Substitutions in a nanobody designed against 2,4-dihydroxyhept-2-ene-1,7-dioic acid aldolase

The target is 2,4-dihydroxyhept-2-ene-1,7-dioic acid aldolase from Alphaproteobacteria.

Target sequence, possibly a single domain of the protein: MNRLITRGAVTTPTASRYLTQLCKHFAHKIPVEYGANSGRADFPGGSCHFDADDATLSLRLEADSEQSLQHIKAVVEDHLVRFGWRESLNITWESR

Starting nanobody, numbered sequentially rather than by an antibody scheme: EVQLLESGGGEVQPGGSLRLSCAASGFTFSLSLMSWYRQAPGKQREWVSVITRNGRAYYAESVKGRFTISRDNAKNTLYLQMSSLRAEDTAVYYCAKEDPYPRYWIDYWGQGTLVTVKP

A model of the two together, with the target as the first chain:
């Protein structure tokens, strides 16, 4: 009903690797389903969908509130930056 | 045991500024996402801001542009710089330690510090 959506993207030649790292990590704590190039993690108050191709890791966040949306963004970014510290990864989020 | 101790609250005029501090102990501060919440009289506690381990910050729309969250990992201290304060910012402000895994947003709460914006 009141669903908030935002999208993010990271340019990287190893998008599938990061997708797998993120999904494998989150699967220890929350419901996650994933394959080599797509995944979904279900967070409190929302979800994040991951898609990887040869050049881009794409993120689609859905949340029931501004709080949940911003928290999911923070958690996903925090982990991705740590996994990709050697690449100096930067997530470009849609403006909100 | 985890302890979060807020300070810096007080009374201020509309348009004024305050800086809140939260002294943290009992956990590895640099490995936690940290946040500020507030609760106005008769209302539910609401989220204000969250800061990642590396210093990226996110804000509620109602405070964006007026409040700045920051952290000093060497001093185990979380900050909230508040400016352009309004009557609706009157609340008890709480420091919170977040679960590093997103199943639980908040592990521990501080005792709170009162901010009053007088007309």
């Amino acid at each position: 009903m009141n669903r908030l959506i935002t999208r993010g993207a990271v340019t990287t030649p190893t998008a599938s690797r990061y997708l797998t790292q993120l999904c494998k990590h989150f699967a220890h704590k929350i419901p996650v389903e994933y394959g080599a190039n797509s995944g979904r993690a279900d967070f409190p108050g929302g979800s994040c969908h991951f898609d990887a191709d040869d050049a881009t890791l794409s993120l689609r966040l859905e949340a029931d509130s501004e709080q949940s949306l911003q928290h999911i963004k923070a958690v996903v970014e925090d982990h991705l930056v740590r996994f990709g510290w050697r690449e100096s990864l930067n997530i470009t989020w849609e403006s909100r | 045991e985890v302890q979060l101790l807020e300070s810096g609250g007080g009374e201020v005029q509309p348009g004024g500024s305050l800086r809140l501090s939260c002294a943290a102990s009992g956990f590895t501060f640099s490995l936690s996402l940290m946040s500020w919440y507030r609760q106005a009289p008769g209302k539910q506690r609401e989220w204000v801001s969250v800061i990642t381990r590396n210093g990226r910050a996110y804000y509620a729309e109602s405070v964006k542009g007026r409040f700045t969250i920051s952290r000093d990992n060497a001093k185990n201290t979380l900050y909230l710089q508040m400016s352009s304060l309004r009557a609706e910012d009157t609340a008890v402000y709480y420091c919170a330690k977040e679960d590093p895994y997103p199943r639980y947003w908040i592990d521990y709460w501080g005792q709170g510090t009162l901010v009053t914006v007088k007309p």

All structures and binding outcomes described here are computed, and none is measured.

The first design substitutes Y to F at position 58, in CDR2 of the nanobody, and it ranks higher than the starting sequence. Y58 lies against Q70, K73 and A74 on a target helix and forms a hydrogen bond with target E77. F58, which lacks the hydroxyl, keeps only K73 and A74, while nanobody W105 gains a contact with target F43. The ring therefore seems to matter more here than the hydrogen bond. This design becomes the parent, the best sequence so far, on which the next substitution is made and judged.

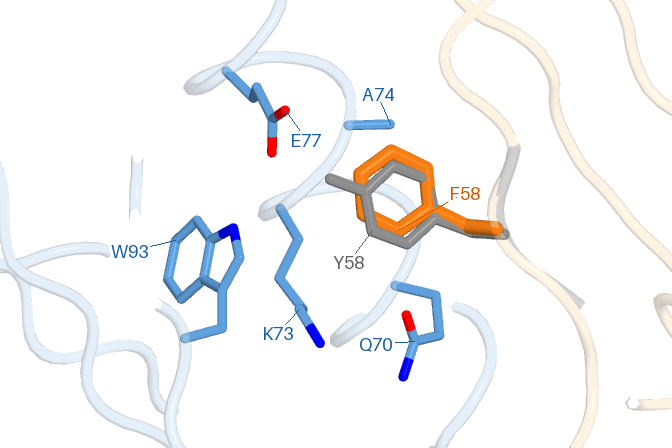
Y to F at position 58 beside target Q70, K73, A74, E77 and W93, with the old side chain gray, the new one orange and target residues blue. Throughout, dashed lines are the polar contacts of just the one model drawn; the text follows the consensus of the predictions, so the two can differ.

The next design changes Y to R at position 101, in CDR3, and predicted binding is improved. Y101 rests against target H25 and K29, whereas R101 only grazes K29, I30 and P44. These contacts do not explain the gain, since the arginine touches less and brings a positive charge near a lysine. R101 is carried forward with F58.

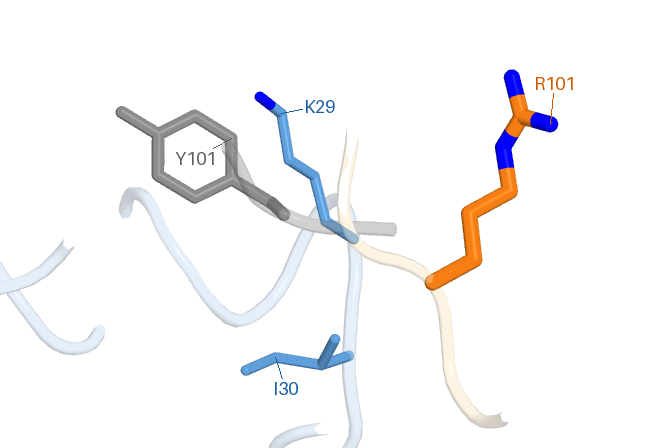
Y to R at position 101 near target K29 and I30, with the old nanobody laid onto the new pose.

Substituting E to Q at position 98, also in CDR3, gives a better predicted binder. Both side chains form a hydrogen bond with target H71. Glutamine has nearly the shape of glutamate but no charge, so it may supply the same bond at a lower cost of shedding water. Q98 joins the parent.

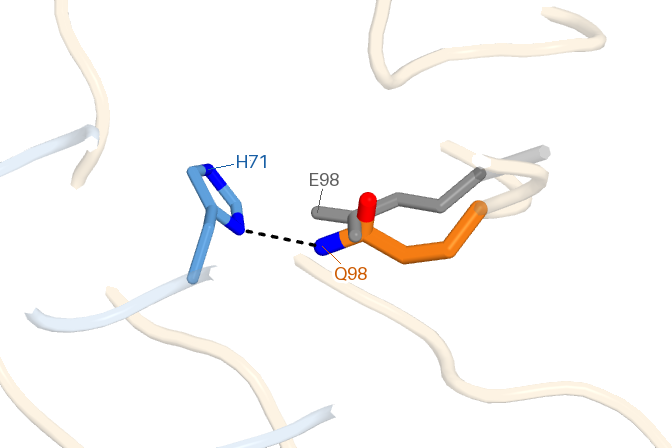
E to Q at position 98, with target H71.

In CDR2, the substitution of R to E at position 53 is expected to reduce affinity greatly. R53 forms a salt bridge and a backbone hydrogen bond with target D78, and it lies against target R82 despite their like charges. With E53 the nanobody cannot be placed reliably on the target, so there are no new contacts to interpret. Repulsion between the glutamate and D78 is a plausible cause. The parent is retained.

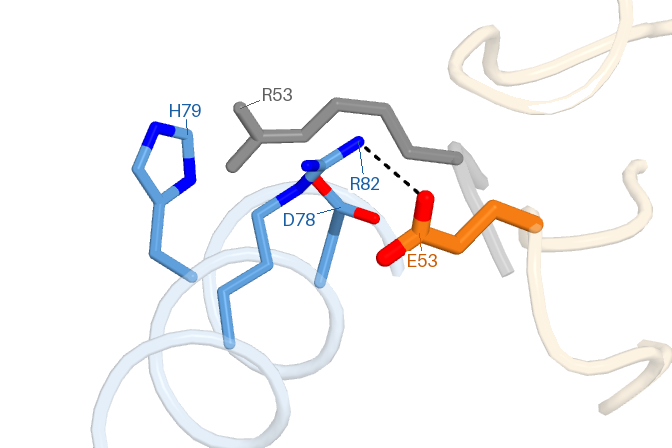
R to E at position 53, with target D78, H79 and R82.

Another design changes R to K at position 53, and it ranks far lower than the parent. Lysine preserves the salt bridge with target D78 and remains near the charge of R82, but it loses the backbone hydrogen bond and the packing against R82. Other contacts shift as well: nanobody Y37 replaces W47 as a hydrogen-bond partner of target Q67, and nanobody D99 loses its salt bridge with target K29. A positive charge alone is apparently insufficient, and the geometry of the contact with D78 may count for more. K53 is not kept.

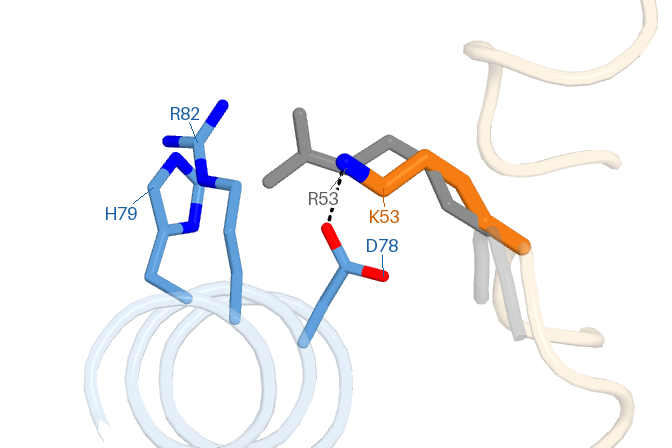
R to K at position 53, beside target D78, H79 and R82.

With L to I at position 33, in CDR1, predicted binding is sharply reduced. L33 sits against A74, V75 and D78 of the target helix, while I33 reaches only V75 and D78. Nanobody W47, V50 and F58 gain contacts, but CDR3 loses both the D99 salt bridge with target K29 and the P102 contact with target I30. Isoleucine is as large as leucine but branches closer to the backbone, which suggests that this site selects for shape as well as hydrophobicity. L33 stays.

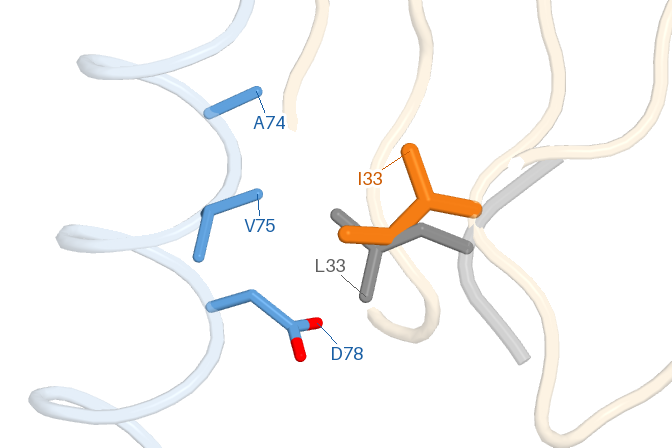
L to I at position 33, with target A74, V75 and D78.

Changing T to Y at position 52, in CDR2, produces a much poorer predicted binder. The small threonine fits against target A74 and D78, whereas the tyrosine design yields no dependable model of the complex. There is probably too little room between the loop and the helix for an aromatic ring. The parent keeps T52.

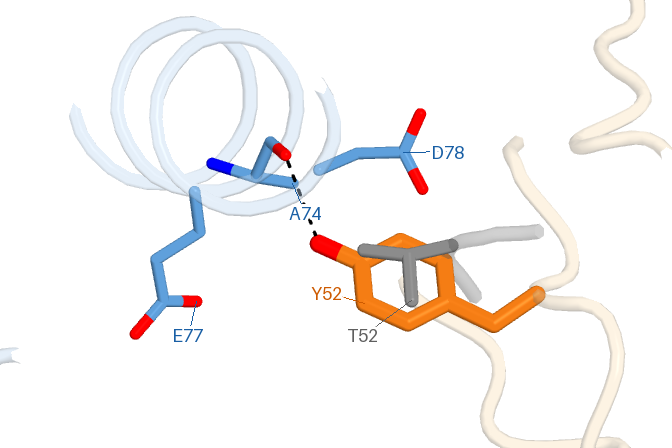
T to Y at position 52, with target A74, E77 and D78.

The design carrying Y to F at position 104, in CDR3, ranks far lower. Y104 only brushes target P44, and F104 makes no consistent contact with the target. So small a difference in contacts does not account for so large a drop. The hydroxyl may help the loop hold its shape or stay solvated, but that is conjecture. The substitution is dropped.

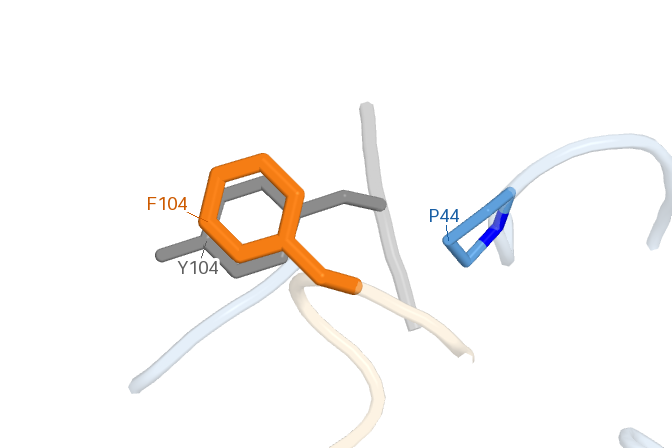
Y to F at position 104, with target P44.

Next comes F to P at position 58, and predicted binding is greatly reduced. F58 covers target K73 and A74, but with proline the placement of the nanobody becomes uncertain. Proline removes the aromatic surface, restricts the backbone and has no amide hydrogen to donate, so it may disturb both the contact and the local fold. F58 remains in the parent.

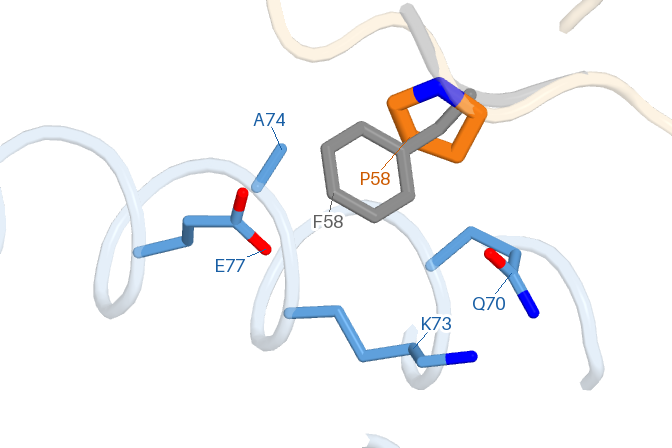
F to P at position 58 near target Q70, K73, A74 and E77, with the variant laid onto the parent's pose.

The substitution of R to S at position 53 is expected to enhance affinity. Serine gives up the salt bridge with target D78, but it keeps the backbone hydrogen bond and adds another to D78 through its hydroxyl. It also removes the positive charge beside target R82. Elsewhere, nanobody R101 settles against target K29, and nanobody W47 loses a backbone hydrogen bond with target Q67.

One reading fits all four residues tried here: with D78 and R82 close together, either charge meets some repulsion, and only arginine and serine show the backbone bond. Serine makes that bond while remaining neutral. S53 is carried forward.

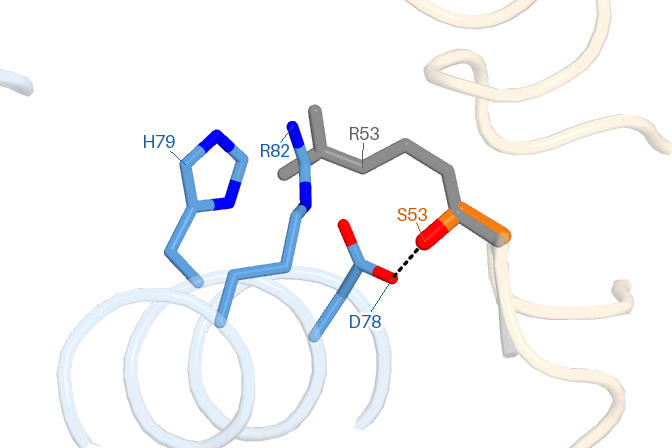
R to S at position 53, with target D78, H79 and R82.

A design with W to L at position 105, in CDR3, is a far poorer predicted binder than this new parent. W105 nestles among target F43, P44, H71, I72 and V75, and it donates a hydrogen bond to the backbone of P44. The leucine design has no reliable docked arrangement. Although hydrophobic, leucine cannot make that bond and is probably too small to span the site. W105 is retained.

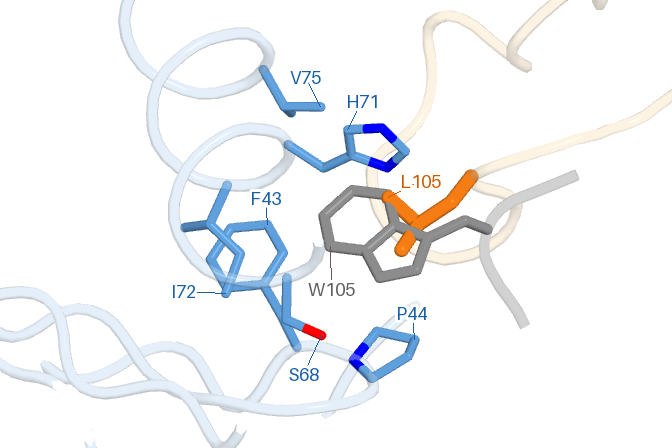
W to L at position 105, with target F43, P44, S68, H71, I72 and V75.

When the substitution is L to Y at position 33, the design ranks far lower. Leucine contacts target A74, V75 and D78, while tyrosine leaves the complex too uncertain for its contacts to be read. The longer, rigid side chain may crowd the helix. Together with the isoleucine result, this points to a closely fitted site, and L33 is kept.

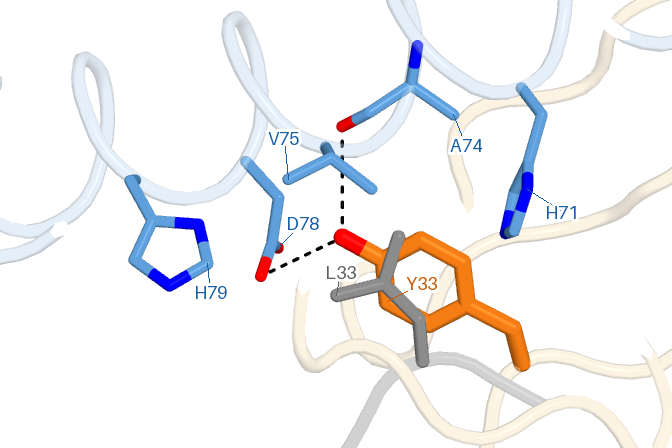
L to Y at position 33, with target H71, A74, V75, D78 and H79.

After a change of Y to R at position 104, predicted binding is essentially unchanged. Like tyrosine, arginine makes only glancing contact with target P44. Since arginine is tolerated and phenylalanine is not, a polar end on the side chain may matter more than a ring, although the target contacts do not show why. With no gain from the change, the parent keeps Y104.

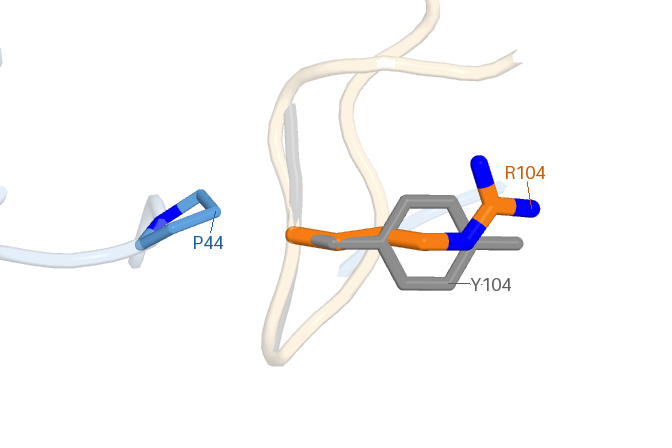
Y to R at position 104, beside target P44.

Substituting R to D at position 101 is expected to reduce affinity markedly. Both residues touch target K29, and an acid might seem the natural partner for that lysine. Yet D101 forms no salt bridge with it, and nanobody D99 loses the one it had. Nanobody Q98 also loses its hydrogen bond with target H71, and P100 its contact with target F43. New contacts from nanobody W47, R56 and P102 do not appear to compensate. A second negative charge near D99 may shift CDR3 out of position, and R101 stays in the parent.

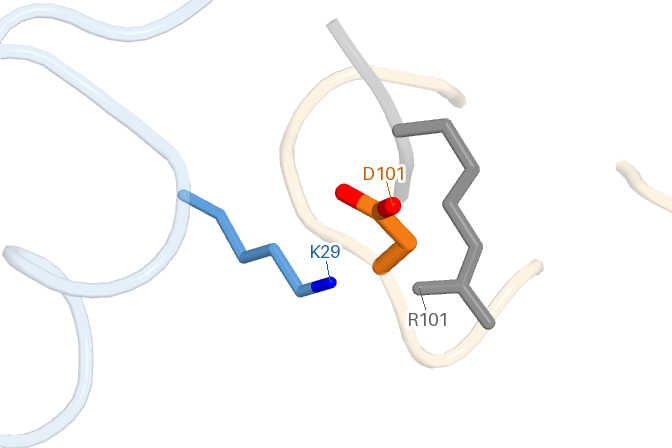
R to D at position 101 near target K29, with the old nanobody laid onto the new pose.

With W to S at position 105, the design ranks far below the parent. No trustworthy complex is predicted. Serine offers almost none of the surface that tryptophan lays against target F43, P44, H71, I72 and V75, and it would probably leave this largely nonpolar site unfilled. The parent is unchanged.

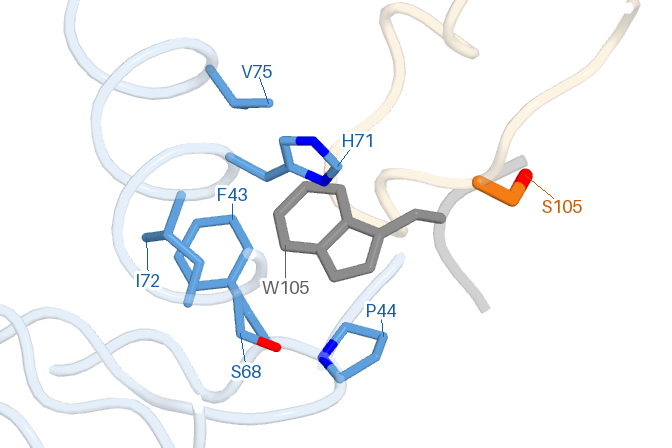
W to S at position 105, beside target F43, P44, S68, H71, I72 and V75.

Changing W to I at position 105 gives a much poorer predicted binder, and again the nanobody cannot be positioned with confidence. Isoleucine lacks both the broad ring that reaches from target F43 to the helix and the donor for the P44 backbone. Leucine, serine and isoleucine all remove these features together, so the share due to each feature is unknown. W105 stays.

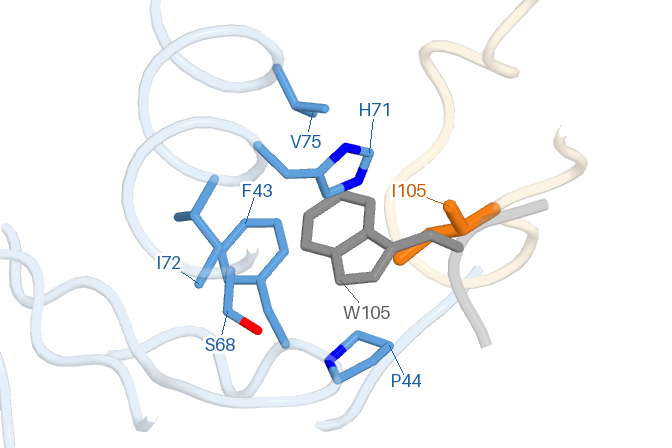
W to I at position 105, among target F43, P44, S68, H71, I72 and V75.

The best design overall combines R to S at position 53, Y to F at position 58, E to Q at position 98 and Y to R at position 101. It ranks far higher than the starting nanobody, and its interface is predicted with confidence.

Final sequence: EVQLLESGGGEVQPGGSLRLSCAASGFTFSLSLMSWYRQAPGKQREWVSVITSNGRAFYAESVKGRFTISRDNAKNTLYLQMSSLRAEDTAVYYCAKQDPRPRYWIDYWGQGTLVTVKP

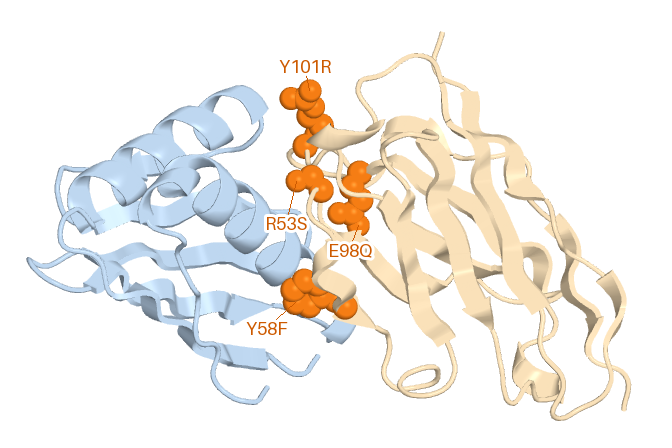
The whole final complex, with the target pale blue, the nanobody pale orange and the side chains that differ from the start as orange spheres.

The predictions favor a binder that fits closely along the target helix from Q67 to R82 and extends CDR3 to the patches around target F43 and K29. On the nanobody, the core of that fit is tryptophan at 105, leucine at 33, a compact threonine at 52 and an aromatic ring at 58, preferably phenylalanine, with W47 and V50 also lining the helix. Neutral hydrogen-bonding side chains are preferred at 53, where serine meets target D78, and at 98, where glutamine meets target H71. The modelled salt bridges join nanobody R56 to target E77 and nanobody D99 to target K29, though neither position is varied here. Arginine is the best of the residues tried at 101, and position 104 accepts tyrosine or arginine.

The predictions disfavor acidic residues at 53 and 101, large rings at 33 and 52, proline at 58 and smaller side chains at 105. They also weigh against three seemingly conservative choices: isoleucine at 33, lysine at 53 and phenylalanine at 104.